Nanobody substitutions at a helical site on a Bradyrhizobium phage protein

A phenylalanine projects from a helix of this Bradyrhizobium phage protein, offering an aromatic surface in a site made of both hydrophobic and charged side chains. A nanobody directed at this site was altered step by step, always from the best design so far. All structures and binding outcomes described here were computed predictions, and none was measured experimentally.

The target sequence was: MPFSVRGYYADRPQMVTKETARRAFAKAVEWHVVERFTDVTVSDGKKSYSIDEFSLAMAHQEIANTVEAAAELGPKGEGEMKFNSTTRAT

The starting nanobody, numbered sequentially along its chain, was: QVQLVESGGGLVQAGGSLRLSCAASGSTFSSYLMGWYRQAPGKQRDFLAVIAKNGIIAYADSVKGRFTISRDNAKNTAYLQMNSLKVEDTAVYYCAALSFSGGSKTYWGQGTQVTVSS

In the starting model, that phenylalanine, target Phe25, lay against binder Leu33, Val50 and Ile56. The binder's framework residues Tyr37, Phe47 and Trp108 covered the target helix from Ala26 to Val33. In CDR3, Leu98 rested on target His32 and Val33, and Phe100 on target His32, Ile51 and Asp52. Salt bridges joined binder Lys53 to target Asp52 and binder Asp61 to target Arg23.

The first step put phenylalanine in place of Tyr32 in CDR1 and arginine in place of Phe100 in CDR3, and computed binding went down. Binder position 32 had no lasting contact with either side chain. Arg100 gave up the ring's contacts with target His32, Ile51 and Asp52 and found no stable replacement, making the lost packing the likelier cause.

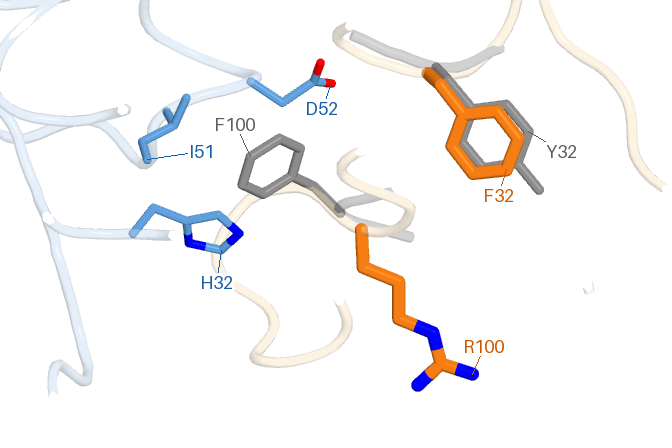
Arginine in place of Phe100 and phenylalanine in place of Tyr32, with old side chains gray, new ones orange, and target His32, Ile51 and Asp52 blue. These views use one predicted model apiece and draw its polar contacts as dashes; the text follows the consensus of the predictions, so the two can differ.

With methionine in place of Ala52 and tryptophan in place of Ile57, both in CDR2, the design ranked worse. Methionine pressed against target Phe25 and Ser55, which alanine had only grazed. Tryptophan kept the backbone hydrogen bond to target Arg22 and added packing there. However, binder Asn54 lost its hydrogen bond to the backbone of target Ser55, suggesting that the added bulk displaced the loop.

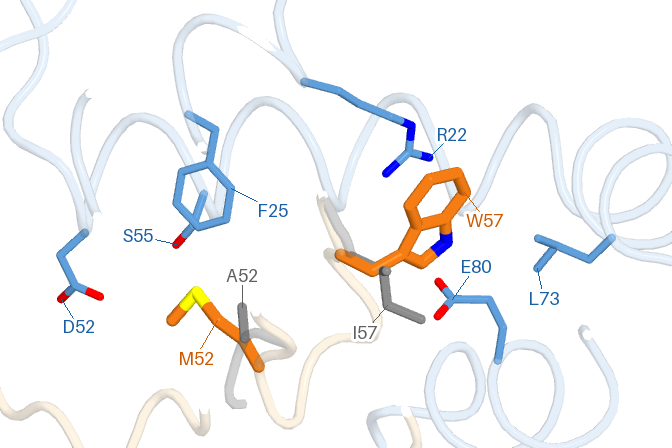
Tryptophan in place of Ile57 and methionine in place of Ala52, with the old binder overlaid on the new pose and target residues including Arg22, Phe25 and Ser55.

The next step paired arginine in place of Phe100 with glycine in place of Ser104, also in CDR3. Computed binding went down. This time arginine formed a salt bridge with target Asp52, but the packing on target His32 and Ile51 was again lost, as was serine's faint contact with that histidine. A charge pair apparently could not stand in for the ring.

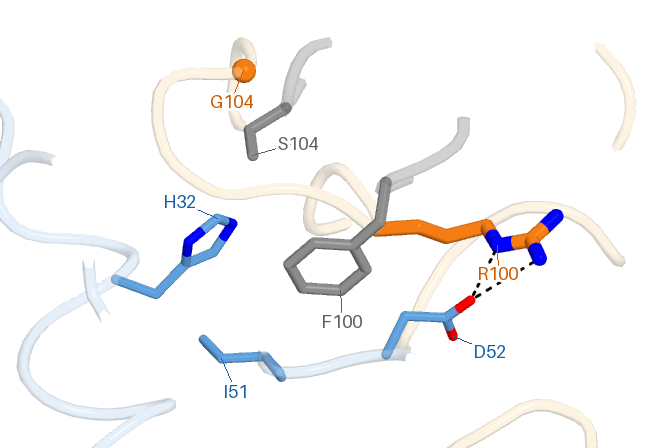
Arginine in place of Phe100 and glycine in place of Ser104, with target His32, Ile51 and Asp52.

Isoleucine in place of Leu33 in CDR1, together with isoleucine in place of Phe100, ranked worse. Binder Ile33 no longer reached target Phe25, Ile100 retained only target Asp52, and binder Phe47 came off target Val29. Both positions had stayed hydrophobic, so side-chain shape probably mattered at one or both.

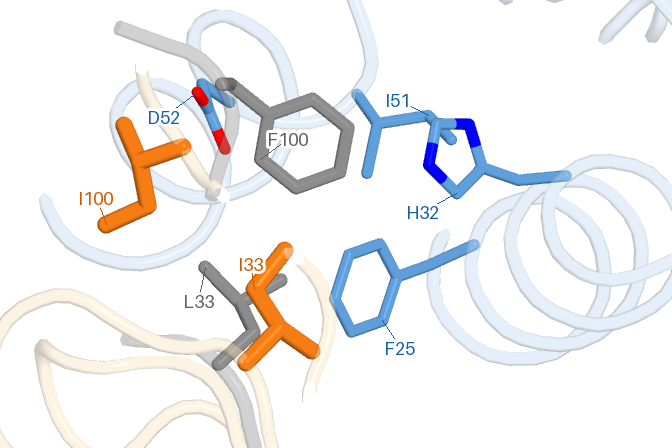
Isoleucine in place of both Phe100 and Leu33, with target Phe25, His32, Ile51 and Asp52.

When CDR3 received aspartate in place of Ser104 and asparagine in place of Thr106, computed binding went down. Aspartate found no steady partner, and asparagine merely brushed target His32 and Val33, as threonine had. In the framework, Tyr37 gained target Val34 while Phe47 lost target Val29. These small exchanges did not clearly explain the result.

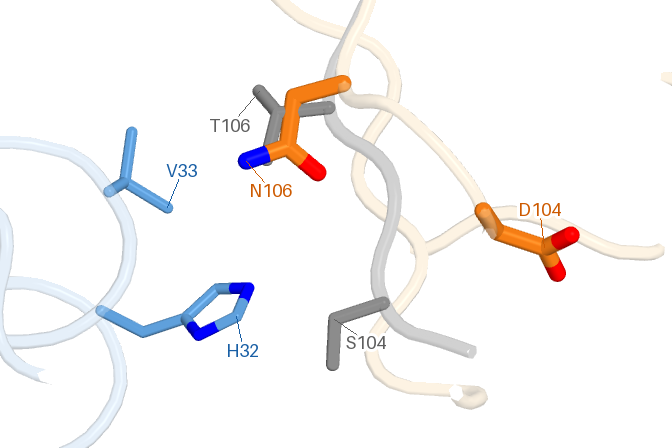
Asparagine in place of Thr106 and aspartate in place of Ser104, with target His32 and Val33.

In CDR2, arginine in place of Lys53 and leucine in place of Ile56 gave a design that ranked worse. Arginine preserved the salt bridge to target Asp52. Leucine still met target Phe25 and Met58 but lost Ala59, so isoleucine's branching may have fitted this hydrophobic patch more closely, although neither substitution was tested alone.

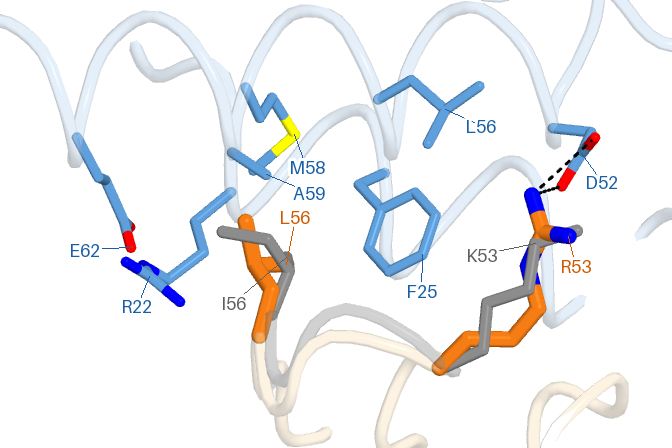
Leucine in place of Ile56 and arginine in place of Lys53, with target residues including Phe25, Asp52, Met58 and Ala59.

Leucine in place of Ile57 was then combined with glycine in place of Leu98, and computed binding went down sharply. Binder position 57 kept its backbone hydrogen bond to target Arg22. Glycine left nothing to lie against target His32 and Val33, while binder Leu33 parted from target Phe25 and binder Phe100 from target Asp52. A new hydrogen bond from binder Ser101 to that aspartate did not compensate. Glycine may have loosened CDR3 as well as removing contact.

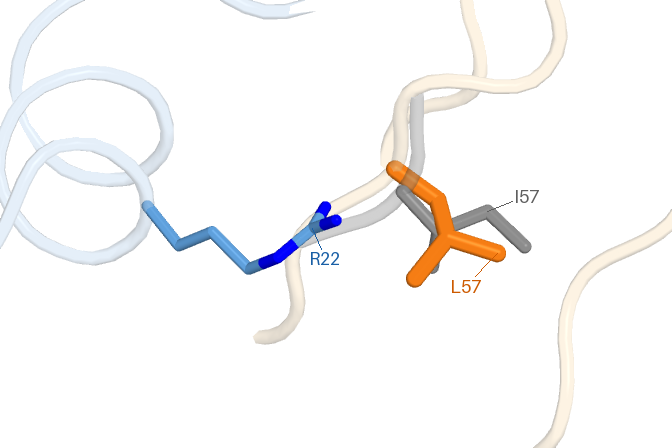
Leucine in place of Ile57, with target Arg22.

A design with glutamine in place of Ala52 and asparagine in place of Ser104 ranked far worse. The alanine had lightly touched target Phe25 and Ser55, and the serine target His32. The new complex could not be modelled reliably, so its contacts offered no explanation. Crowding at binder position 52 would fit both this result and the earlier one with methionine.

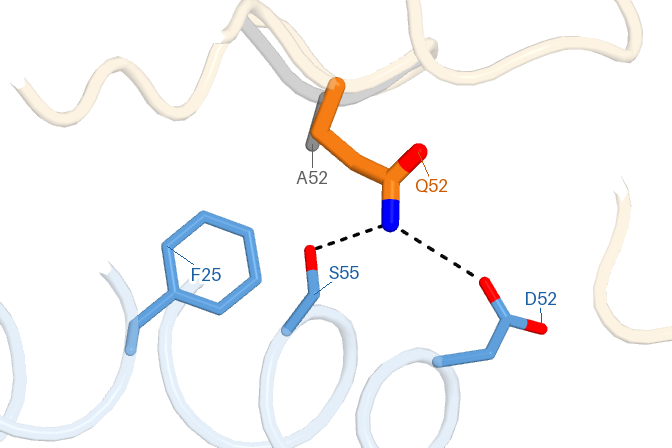
Glutamine in place of Ala52, with target Phe25, Asp52 and Ser55.

With aspartate in place of Leu33 in CDR1 and arginine in place of Ser101 in CDR3, computed binding went up. The direct contacts did not explain the gain: aspartate gave up the packing on target Phe25 and sat near the like charge of target Asp52, while arginine had no steady partner. CDR3 seemed to have shifted, since its Ser99 gained a backbone hydrogen bond to target His32 and its Leu98 drew away from target His32 and Val33. Neither substitution could be credited alone, and both were carried forward in the best design so far.

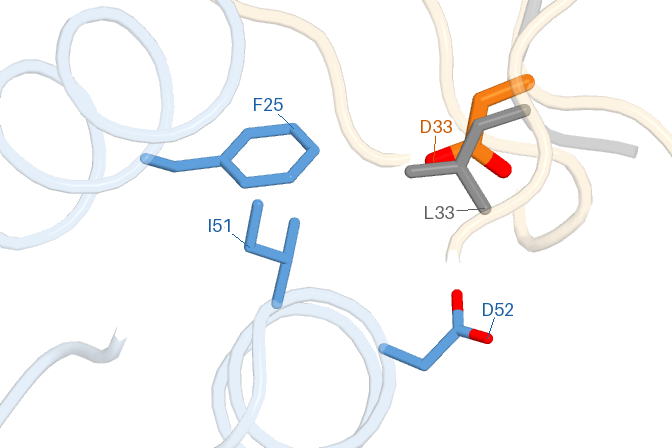
Aspartate in place of Leu33, with target Phe25, Ile51 and Asp52.

On that background, threonine in place of Ile57 and aspartate in place of Leu98 ranked better, and both were kept. Threonine maintained the backbone hydrogen bond to target Arg22. Whereas Leu98 had by now only skimmed target Val29 and Val33, aspartate formed a hydrogen bond with target His32, whose ring can donate one to a carboxylate. Binder Ser99 lost its bond to that histidine, but binder Tyr37, Phe100 and Arg101 gained packing on target Val34, Val33 and Asp52, respectively. The short polar side chain may have anchored CDR3 while letting its phenylalanine settle closer.

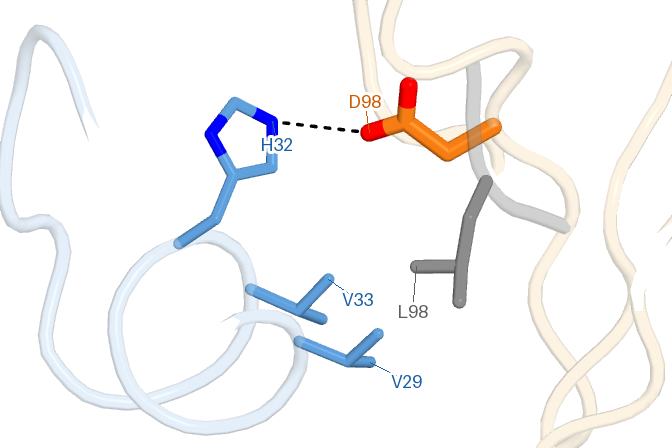
Aspartate in place of Leu98, with target Val29, His32 and Val33.

Phenylalanine in place of Tyr59 in CDR2 and glutamine in place of Phe100 sent computed binding down. Binder position 59 stayed in marginal contact with target Ala26. Phe100 had spanned target Val29, His32, Val33, Ile51 and Asp52, of which glutamine held only Ile51. Although binder Ser104 gained a hydrogen bond to target His32, a flexible amide seemed a poor match for this largely nonpolar surface.

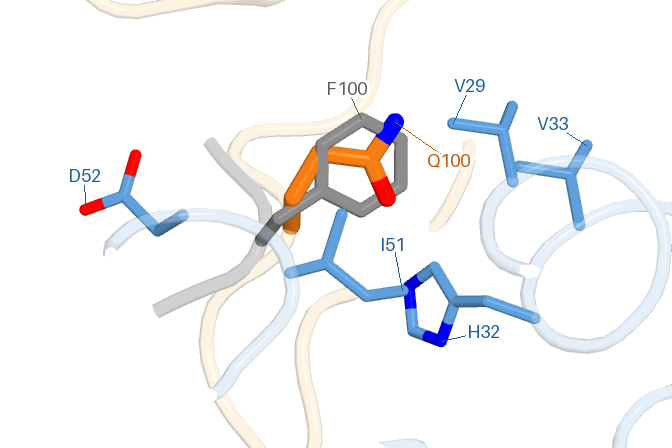
Glutamine in place of Phe100, with target Val29, His32, Val33, Ile51 and Asp52.

Another step put tyrosine in place of Phe100 and glycine in place of Ser104, and the design ranked far worse. Binder position 104 had no stable contact before or after. Tyrosine kept target His32 and Ile51 but lost Val29, Val33 and Asp52, and binder Arg101 no longer lay against that aspartate. The added hydroxyl was probably hard to accommodate, though glycine could also have unsettled the loop.

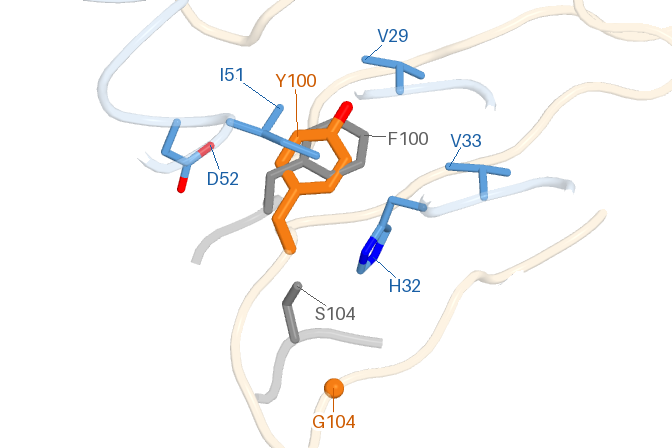
Tyrosine in place of Phe100 and glycine in place of Ser104, with target Val29, His32, Val33, Ile51 and Asp52.

Phenylalanine in place of Tyr59, now with glutamine in place of Thr106, left computed binding about the same, and neither was kept. Binder position 59 still grazed target Ala26, adding a faint touch on target Thr90, and position 106 still grazed target His32 and Val33. Both appeared peripheral, which pointed to Gln100 as the cause of the decline when Phe59 was first tried.

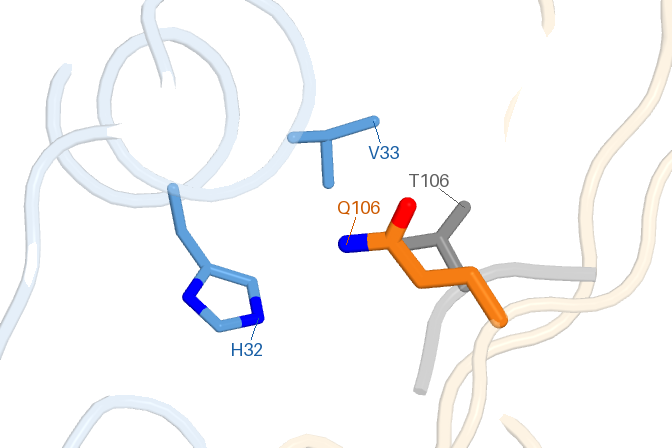
Glutamine in place of Thr106, with target His32 and Val33.

With valine in place of Tyr59 and histidine in place of Arg101, the design ranked about level, and the best design so far was retained. Valine lost the light contact with target Ala26. Histidine stayed against target Asp52 and exchanged arginine's salt bridge for a hydrogen bond, suggesting that either kind of polar partner could serve this carboxylate.

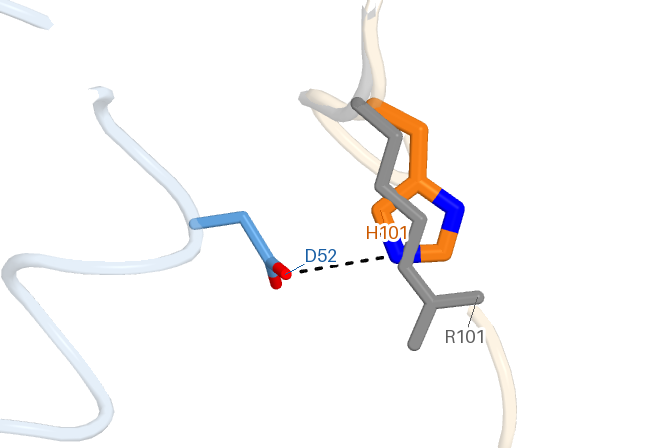
Histidine in place of Arg101, with target Asp52.

After glycine in place of Ser99 and tryptophan in place of Phe100 entered CDR3, computed binding went down steeply. Tryptophan reached the same target residues as phenylalanine. However, glycine lost serine's slight contact with target Asp52, and binder Arg101 lost both its packing and its salt bridge there. The larger ring, the more flexible backbone or both may have moved the arginine out of position.

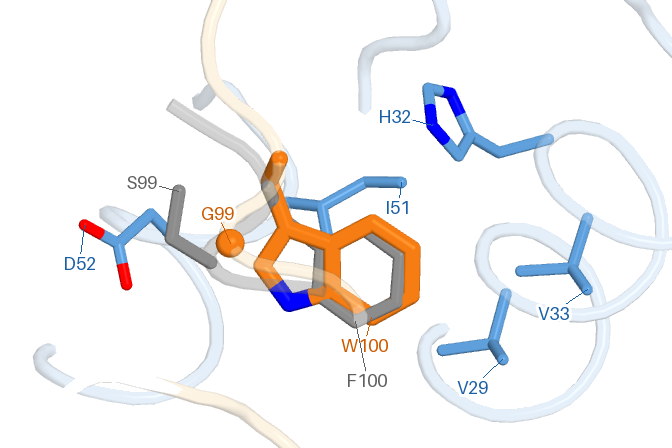
Tryptophan in place of Phe100 and glycine in place of Ser99, with target Val29, His32, Val33, Ile51 and Asp52.

Valine in place of Ile56 with phenylalanine in place of Asp98 ranked far worse. Valine still met target Phe25, Met58 and Ala59. Phenylalanine traded the hydrogen bond to target His32 for packing on target Val29, His32 and Val33, and contacts shifted across the interface. Target Phe25 gained binder Ala58 and Phe100 but lost binder Ala52, and binder Ser99 regained its backbone bond to target His32. Binder Tyr37 also left target Val34, and binder Ala58 left target Arg22. The bulky ring may have gained local contact at the expense of the overall fit.

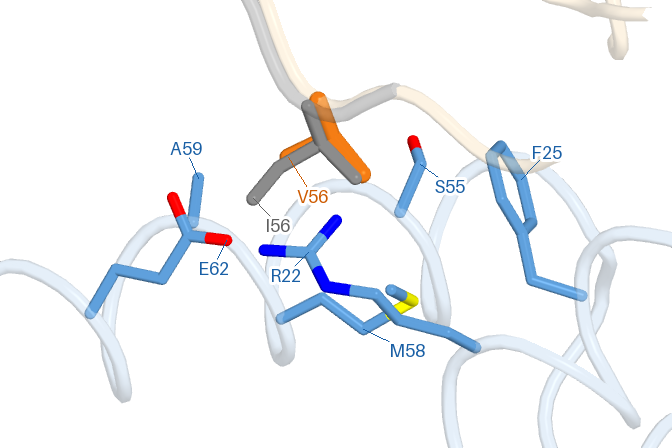
Valine in place of Ile56, with target residues including Phe25, Met58 and Ala59.

The best design overall came from the tenth step, and carried aspartate in place of Leu33, threonine in place of Ile57, aspartate in place of Leu98 and arginine in place of Ser101. It ranked far better than the starting nanobody, and its interface was predicted with confidence.

Its sequence was: QVQLVESGGGLVQAGGSLRLSCAASGSTFSSYDMGWYRQAPGKQRDFLAVIAKNGITAYADSVKGRFTISRDNAKNTAYLQMNSLKVEDTAVYYCAADSFRGGSKTYWGQGTQVTVSS

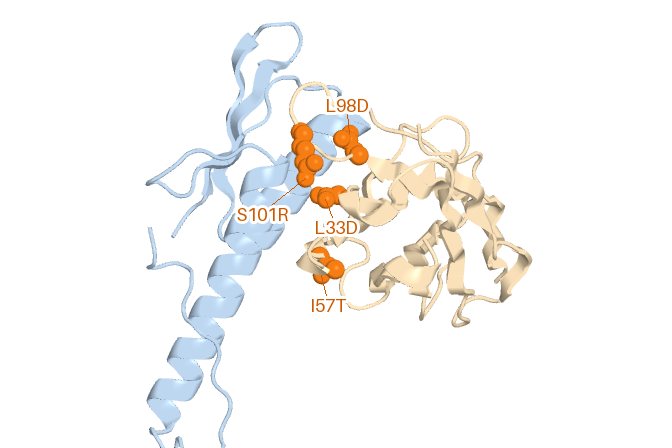
The whole final complex, with the target pale blue, the binder pale orange and the side chains that differ from the start as orange spheres.

Taken together, the predictions favored a CDR3 with phenylalanine at position 100, lying across target Val29, His32, Val33, Ile51 and Asp52. They favored polar partners on either side of it: aspartate at 98 for target His32, and arginine or histidine at 101 for target Asp52. Around target Phe25, the preferred binder kept Val50, a small Ala52 and Ile56, supported by the salt bridge from Lys53 and the hydrogen bond from Asn54. Binder position 57 held target Arg22 through a backbone hydrogen bond with every side chain tried. Binder Asp33 belonged to a favored pair, but its role remained unexplained. The framework aromatics Tyr37, Phe47 and Trp108 and the salt bridge from Asp61 also carried the interface, although they were never varied, while binder positions 59 and 106 tolerated some change.

The predictions disfavored designs that replaced binder Phe100, even with another aromatic, enlarged Ala52, exchanged Ile56, put a bulky ring at 98 or introduced glycine into CDR3. Because substitutions came in pairs, each of these preferences remained an inference, but added hydrophobic bulk repeatedly failed to raise computed binding when neighbouring polar contacts were lost.